# Exploring minibinder mutations against RecO

The target is the DNA repair protein RecO from Mailhella.

Target sequence: MQWTDDALVLRIGKFREADLWVRLLAREKGLVTAFAFGGSRSRRRFTGCLDVYNRIRASAAYSRDGRFLNLQEATLLAGPERLRRDWRRQGMAANCVCFLEAMGVPPDNAQAGYALMHGMFQLLEEEAVLSPVMPVLFRFRLAAEQGYAPELKVCARCGRALSGVEQAHFLVGEGAVCCPSCRRPGDMSLFLGQEALDVLGKVKEYSPQSWGRLDPSPEGARQAARLIDAFVRYHLGLEWANGRFKAM

Starting minibinder sequence: SLFGYTVEELKAMSREELEKVFKKALSSMFDVKNENDITVDVSEDKSELIMKLGGETSQFDVDLLIEAFSNA

Computed backbone of the complex, before any changes:
């Protein structure tokens, strides 16, 4: 079966002198790995397309026995240059890619995963100054899109609204947010000021390409990052080590 | 799944069983008619696969192969 889809090139490598494998995040098809036989030498089928971070329109077909995917042709839709030239931006992109791969992309949520990664590549391409917190914010947003992130609008214990509150607490053991009056002696919790709650809420609401406008203070960013790190580690069971996310 | 194995099962296989499974998958991929024309060796740490076919040596990352063939 043959298909055409818009895709982001996440990883690429040679497995033979002329032959490539390409890891794609396809808008409709999700995370796929395709083989481009002769791809390192092709001047027509893949002109300018097969490089990491490119957005392409890819045409692919499964083998006769359905065991692997052949990349047949590609057209370049966008080739980010600042992202490609800057090792810090590349490190941020790689971290986001590793997290997305560790979480997986459910087939019924492929378009959302594509949109988020595309938005991150746009952010990493277009913003002149980037906070190192951006990959951490991506983890929270992707988790939210897949139904895992904690509720931020109401207290997990009493149900009161958290809009406009000056402080809240992330309950590490429960993976949930509560208002100050619901925190108990002995709870292992992380403090969240109003700015951190606002950042987390906006990350859930707005596309990544607009996150340059968030501009949280260092303290607000640290509080948000601490919540996200604890949630990812203890409730998603993932840890960043040695250039990858490892399952517990 | 590849030949009825899940990703988790493939990752847990012995080196020798992985060699057998991938020899079958790669023989199909490259339309190998005679099993004596292809050799497949998996490294001791199960990170790399070396295939020899038609006088050419090919190298694969085992984890990437598992994921690529499990999409079927």
């Amino acid at each position: 079966m043959q298909w055409t889809d818009d895709a982001l090139v996440l990883r690429i490598g040679k497995f033979r002198e002329a032959d490539l494998w390409v890891r794609l995040l396809a808008r409709e098809k999700g995370l796929v790995t395709a083989f481009a036989f002769g791809g390192s030498r092709s001047r027509r089928r893949f002109t300018g397309c097969l490089d990491v971070y490119n957005r392409i329109r890819a045409s692919a077909a499964y083998s006769r026995d359905g065991r692997f995917l052949n990349l047949q042709e590609a057209t370049l839709l966008a080739g980010p240059e600042r992202l490609r030239r800057d090792w810090r931006r590349q490190g941020m992109a790689a971290n986001c890619v590793c997290f997305l791969e560790a979480m997986g992309v459910p087939p019924d949520n492929a378009q959302a995963g594509y949109a988020l990664m595309h938005g991150m590549f746009q952010l990493l391409e277009e913003e002149a100054v980037l906070s190192p917190v951006m990959p951490v914010l991506f983890r929270f947003r992707l988790a939210a899109e897949q139904g895992y992130a904690p509720e931020l609008k109401v207290c997990a214990r009493c149900g009161r609204a958290l809009s406009g509150v000056e402080q809240a607490h992330f309950l590490v053991g429960e993976g949930a947010v509560c208002c100050p009056s619901c925190r108990r002696p002995g709870d292992m919790s992380l403090f969240l000021g109003q700015e951190a709650l606002d950042v987390l809420g906006k990350v859930k609401e707005y596309s990544p390409q607009s996150w340059g406008r968030l501009d949280p203070s260092p303290e607000g960013a640290r509080q948000a990052a601490r919540l996200i790190d604890a949630f990812v580690r203890y409730h998603l069971g993932l840890e960043w080590a040695n250039g990858r996310f490892k399952a517990m | 799944s590849l030949f009825g194995y899940t990703v988790e099962e493939l990752k847990a296989m012995s080196r020798e069983e992985l060699e057998k499974v991938f020899k079958k998958a790669l023989s199909s991929m490259f339309d190998v008619k005679n099993e004596n024309d292809i050799t497949v060796d998996v490294s001791e740490d199960k990170s790399e696969l070396i295939m020899k076919l038609g006088g050419e040596t090919s190298q694969f990352d085992v984890d990437l192969l598992i994921e690529a063939f499990s999409n079927a």

Every structure and binding outcome described here comes from computational prediction rather than measurement.

## 1. Variant M51Q/A68Q

Does M51Q/A68Q reduce the starting design's affinity for the target?

Result: Yes, predicted affinity falls sharply. In the starting design, Met51 on strand 2 only grazes the target's Arg16, while Ala68 on helix 3 rests against the target's Thr33 and Phe35. The variant cannot be placed on RecO with confidence. A longer, polar glutamine may not fit where the small alanine sits, but the effects of the two mutations cannot be separated. The starting design remains the incumbent, meaning the best design so far.

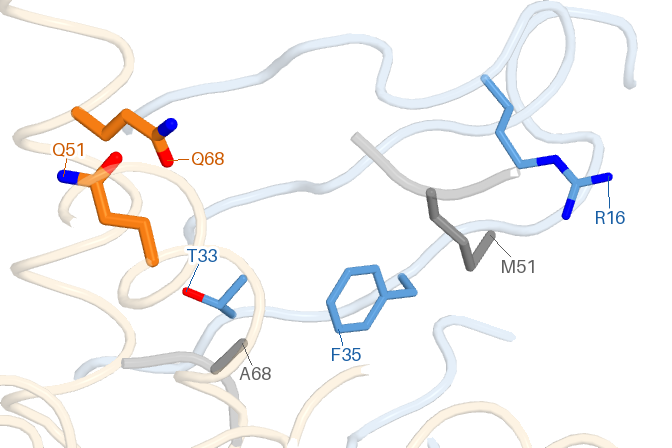
M51Q/A68Q is laid onto the earlier design's pose, with old side chains in gray, new ones in orange and the target's Arg16, Thr33 and Phe35 in blue. Each close-up shows one of several predicted models, with close polar atoms joined by dashes; a bond that most other predictions lack is treated as absent in the text.

## 2. Variant M29F

What is M29F likely to do to binding?

Result: It is predicted to diminish binding greatly. The binder's Met29, on helix 2, nestles among the target's Phe35, Phe37 and Phe68. With phenylalanine in its place, no reliable pose emerges. Both residues are hydrophobic, so shape is the likelier issue: methionine can bend to fit between aromatic rings, whereas phenylalanine is broad and stiff. Met29 stays.

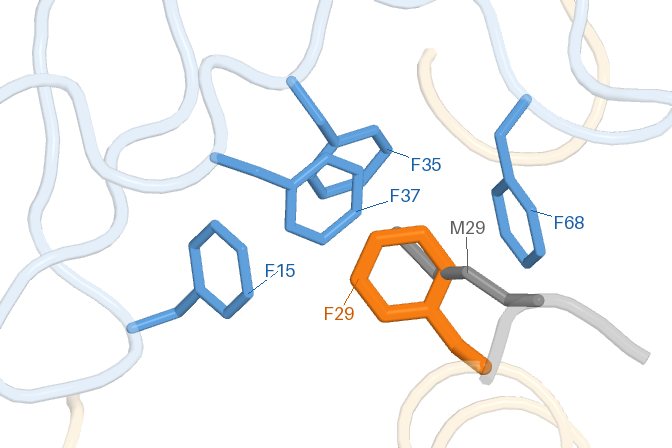
M29F is shown with the target's Phe15, Phe35, Phe37 and Phe68.

## 3. Variant Q59T

Does Q59T impair binding to the target?

Result: No, predicted binding is about the same. Gln59, on the binder's strand 3, brushes the target's Lys14 and Phe15, and threonine keeps only the light touch on Lys14. Nearby, the binder's Ser58 gains packing on Phe15, while its Glu56 comes close to the target's like-charged Glu17. These shifts may offset each other, or the side chain at 59 may matter little. The mutation is not kept.

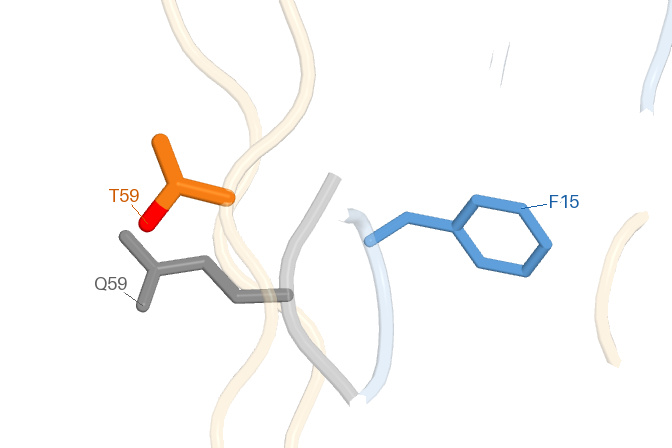
Q59T is shown with the target's Phe15.

## 4. Variant D61E/N71Q

Is the D61E/N71Q variant a better binder than the incumbent?

Result: Yes, it is predicted to bind better. On the binder's strand 3, Asp61 has no stable contact with RecO, but Glu61 forms a salt bridge with the target's Arg11. On helix 3, Asn71 only skims the target's Arg23, Leu31, Val32, Thr33 and Tyr62, whereas Gln71 packs against Val32 and Tyr62 and hydrogen-bonds to the Thr33 backbone. The binder's Ala72 also shifts from the target's Arg67 to Tyr62.

Each mutation adds a methylene group while preserving the chemistry at the tip, so extra reach is a plausible explanation, though neither can be credited alone. Both are carried into the new incumbent.

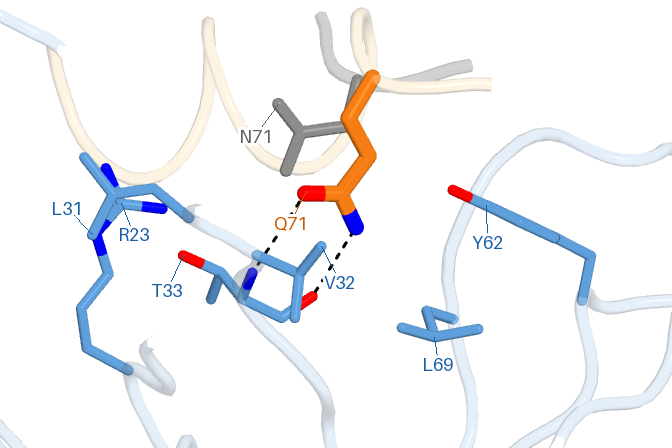
N71Q is shown with the target's Arg23, Leu31, Val32, Thr33, Tyr62 and Leu69.

## 5. Variant Q71I

Does Q71I lower the binder's affinity for RecO?

Result: Yes, modelled affinity decreases. Isoleucine still touches the target's Tyr62 and picks up its Phe68 and Leu69, but gives up Gln71's packing on Val32 and hydrogen bond to the Thr33 backbone. The binder's Ala72 also loses Tyr62. An isoleucine side chain cannot hydrogen-bond, and its new hydrophobic contacts apparently do not compensate. Gln71 is retained.

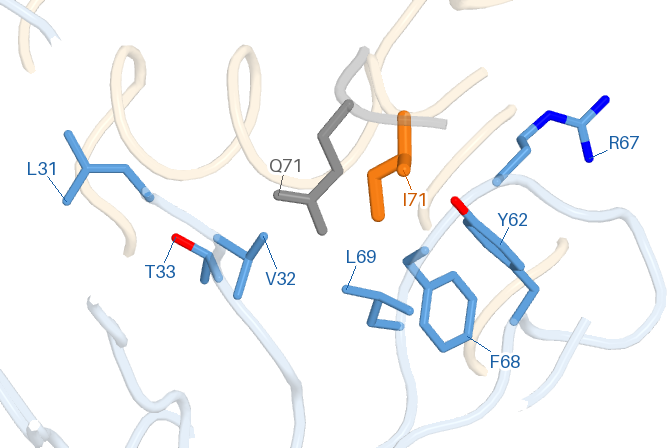
Q71I is shown with the target's Leu31, Val32, Thr33, Tyr62, Arg67, Phe68 and Leu69.

## 6. Variant T57N

What effect is T57N likely to have on binding?

Result: Next to none is predicted. At this position on the binder's strand 3, threonine and asparagine alike make only glancing contact with the target's Phe15. Swapping small polar residues at the fringe of the interface seems to matter little, and the incumbent keeps Thr57.

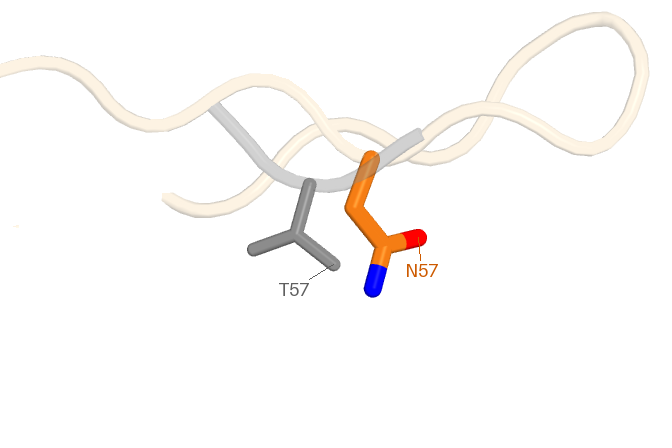
T57N is shown with no target residue close enough to be drawn.

## 7. Variant A72N

Does A72N impair the binder's hold on the target?

Result: No, it improves predicted binding. Ala72, the binder's C-terminal residue, lies against the target's Tyr62. Asparagine preserves that contact and adds a hydrogen bond to the backbone of Gly66, in a target loop. Its amide probably helps secure the end of the chain in a way that alanine's methyl group cannot. A72N joins D61E/N71Q in the incumbent.

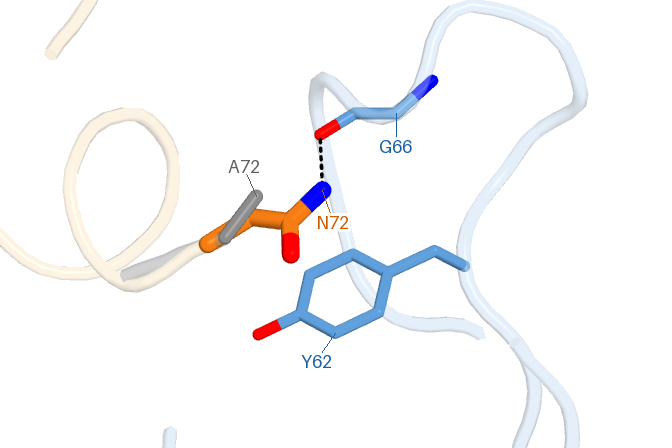
A72N is shown with the target's Tyr62 and Gly66.

## 8. Variant E56D

Does the E56D variant bind better than the incumbent?

Result: No, it is predicted to be a poorer binder. Glu56, on the binder's strand 3, both packs against the target's Arg16 and forms a salt bridge with it. Aspartate has the same charge but hardly reaches the arginine. Being one methylene shorter seems to cost it both interactions, so Glu56 stays.

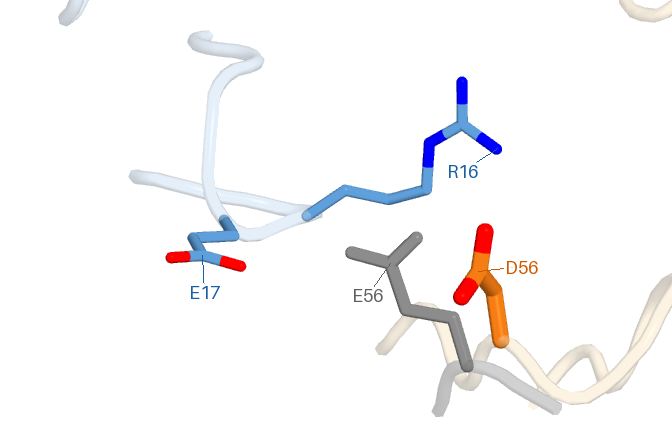
E56D is shown with the target's Arg16 and Glu17.

## 9. Variant L2V

Does L2V reduce affinity for the target?

Result: Yes, computed affinity drops steeply. Leu2, in the binder's N-terminal loop, only grazes the target's Arg67. Valine makes no lasting contact with RecO, while the binder's Phe69 gains packing on Arg67. These small changes do not explain so large a loss. Leu2 is kept.

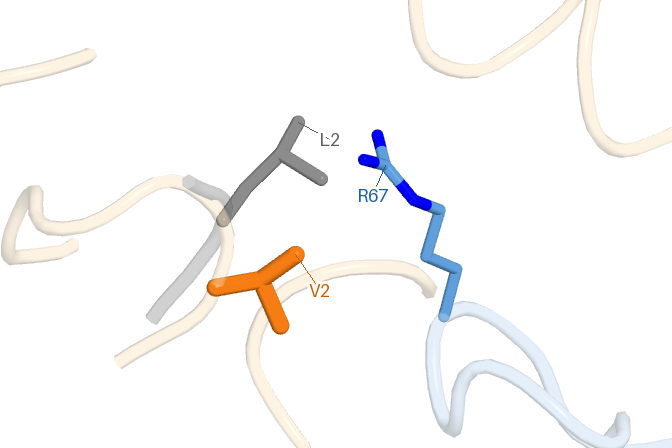
L2V is shown with the target's Arg67.

## 10. Variant F30L/Q71R

What is F30L/Q71R likely to do to binding?

Result: It is expected to weaken binding severely. Phe30, on the binder's helix 2, packs against the target's Arg16 and Phe37, and leucine keeps only Phe37. Arg71 finds no stable partner, forfeiting Gln71's packing on the target's Val32, Thr33 and Tyr62 and its backbone hydrogen bond.

The disruption spreads. The binder's Ser28 loses its hydrogen bond to the target's Asp65, and its Asn72 leaves Tyr62. Its Glu56 loses the Arg16 salt bridge and approaches the negatively charged Glu17. New packing by the binder's Met29 and Ser58 on the target's Phe15 apparently falls well short of making up for this. Either mutation or both could be responsible, and neither is kept.

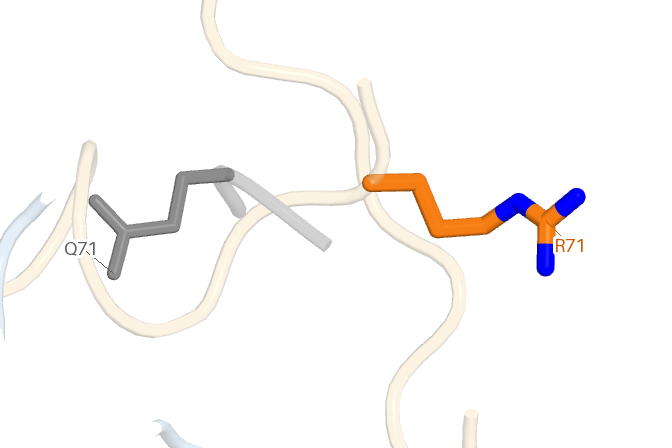
Q71R is shown with the old binder laid onto the new pose and no target residue close enough to be drawn.

## 11. Variant E56W

Does E56W impair binding to RecO?

Result: Yes, predicted binding is badly impaired. Glutamate's packing and salt bridge with the target's Arg16 give way to a complex that cannot be modelled confidently. Tryptophan can stack on arginine in other settings, but it is bulky and uncharged. Together with E56D, this suggests that the position needs both a negative charge and enough length to deliver it. The incumbent is unchanged.

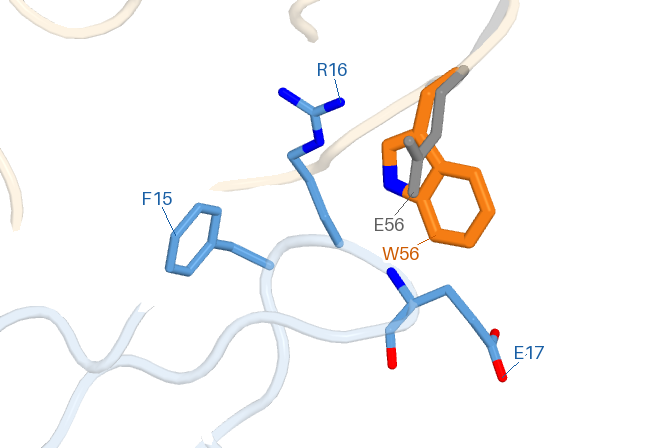
E56W is laid onto the earlier design's pose, with the target's Phe15, Arg16 and Glu17.

## 12. Variant M29H

Is the M29H variant a better binder than the incumbent?

Result: No, it is predicted to be far poorer. Methionine's fit among the target's Phe35, Phe37 and Phe68 is lost, and no dependable pose replaces it. Like phenylalanine, histidine brings a rigid ring, and its polarity may suit this hydrophobic cluster poorly as well. Met29 remains.

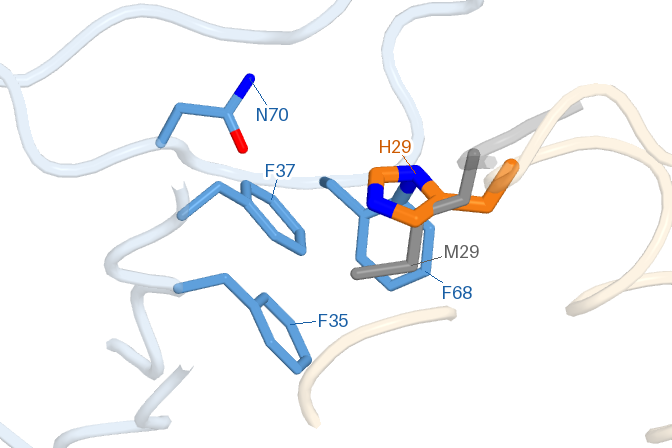
M29H is shown with the target's Phe35, Phe37, Phe68 and Asn70.

## 13. Variant L64I

Does L64I reduce the binder's affinity for the target?

Result: No, predicted affinity increases. Leu64, on the binder's helix 3, packs against the target's Trp21 and Thr33, while isoleucine packs against Trp21 alone. Branching closer to the backbone might give a better fit against the indole ring, but the contacts themselves do not account for the gain. L64I is carried into the new incumbent.

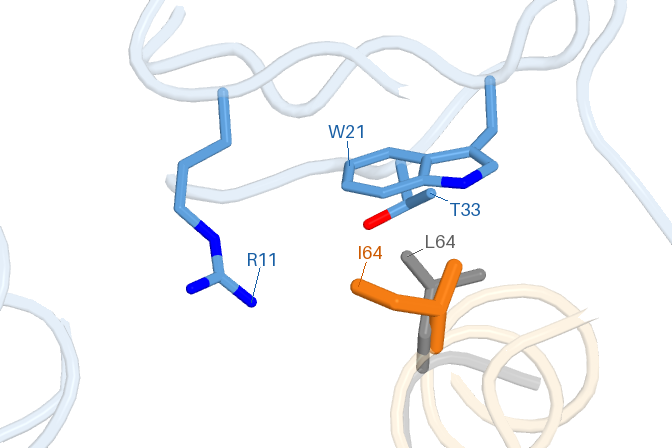
L64I is shown with the target's Arg11, Trp21 and Thr33.

## 14. Variant F30A/E67N

How is F30A/E67N likely to affect binding?

Result: It is predicted to diminish binding greatly. Alanine removes the ring that the binder's Phe30 lays against the target's Arg16 and Phe37. Asparagine removes the charge of Glu67 on helix 3, which forms a salt bridge with the target's Arg23 in the starting design but only brushes Arg23 and Thr33 in the incumbent. The variant has no trustworthy pose. Losing the ring is the more obvious suspect, although neither mutation is tested alone. Both are discarded.

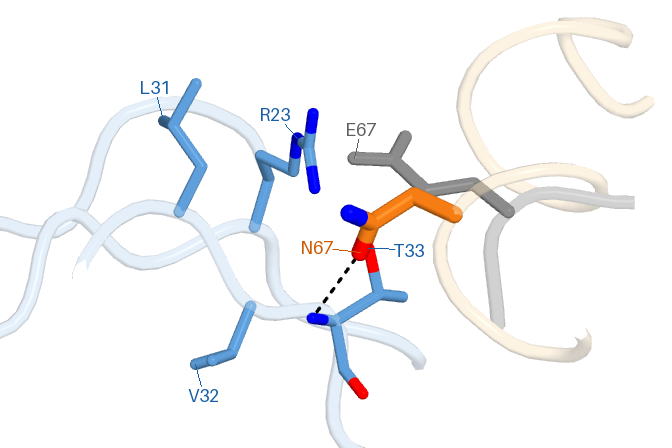
E67N is shown with the target's Arg23, Leu31, Val32 and Thr33.

## 15. Variant M29F

Does M29F impair binding when made in the current incumbent?

Result: Yes, predicted binding is again much worse. This time there is a pose, and Phe29 contacts the target's Phe35, Phe37 and Phe68 just as methionine does. However, the binder's neighboring Phe30 loses its packing on Phe37. The broader ring may crowd its neighbor out, consistent with a site that prefers a flexible chain. Met29 is retained.

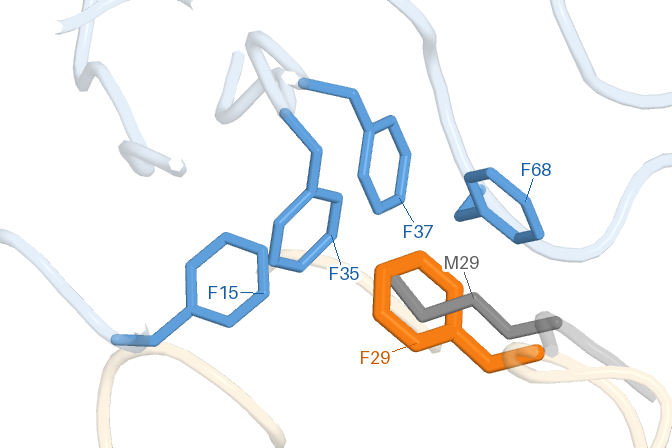
M29F is shown with the target's Phe15, Phe35, Phe37 and Phe68.

## What RecO wants from a binder

The best design overall carries D61E/L64I/N71Q/A72N. It has a confidently modelled interface and is predicted to bind far better than the starting design.

Final sequence: SLFGYTVEELKAMSREELEKVFKKALSSMFDVKNENDITVDVSEDKSELIMKLGGETSQFEVDILIEAFSQN

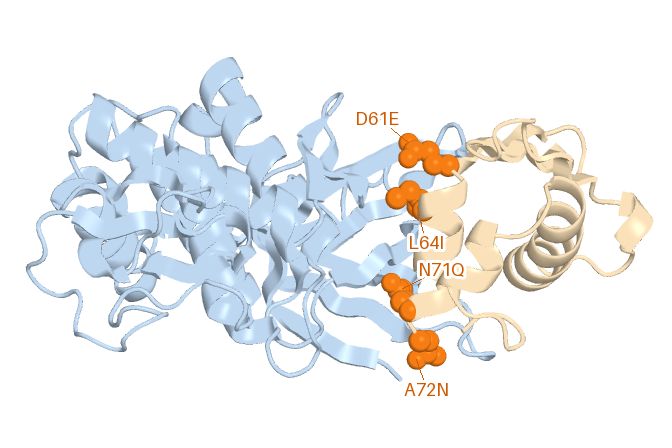
The final complex is shown with the target in pale blue, the binder in pale orange and the side chains that differ from the start as orange spheres.

The predictions favor a closely fitted hydrophobic center. The binder's position 29 suits a flexible methionine among the target's Phe35, Phe37 and Phe68, and position 64 prefers isoleucine to leucine against the target's Trp21. The binder's aromatic Phe30, on Arg16 and Phe37, and its small Ala68, on Thr33 and Phe35, also look worth keeping, though they are changed only in double mutants.

Around that center, the predictions favor polar side chains of the right length. Glutamate at binder position 56 reaches the target's Arg16, glutamine at 71 reaches the Thr33 backbone, and asparagine at 72 reaches the Gly66 backbone. Glu61 is less certain, since it is never tested alone and its salt bridge with the target's Arg11 is not among the final model's contacts.

Other contacts in the final model are not directly probed: the binder's Phe3 and Phe69 on the target's Arg67, Phe69 also on Phe68, Ser28 with Asp65, Ser58 on Arg16, and Phe60 on Phe15. Gln59 hydrogen-bonds to the target's Phe15 backbone through its own backbone, and positions 57 and 59 both tolerate the polar swaps tried.

The predictions argue against rings at binder position 29, a shorter or bulky uncharged residue at 56, and giving up the amide at 71. They also disfavor valine at position 2, a reminder that a residue with little target contact is not always safe to change.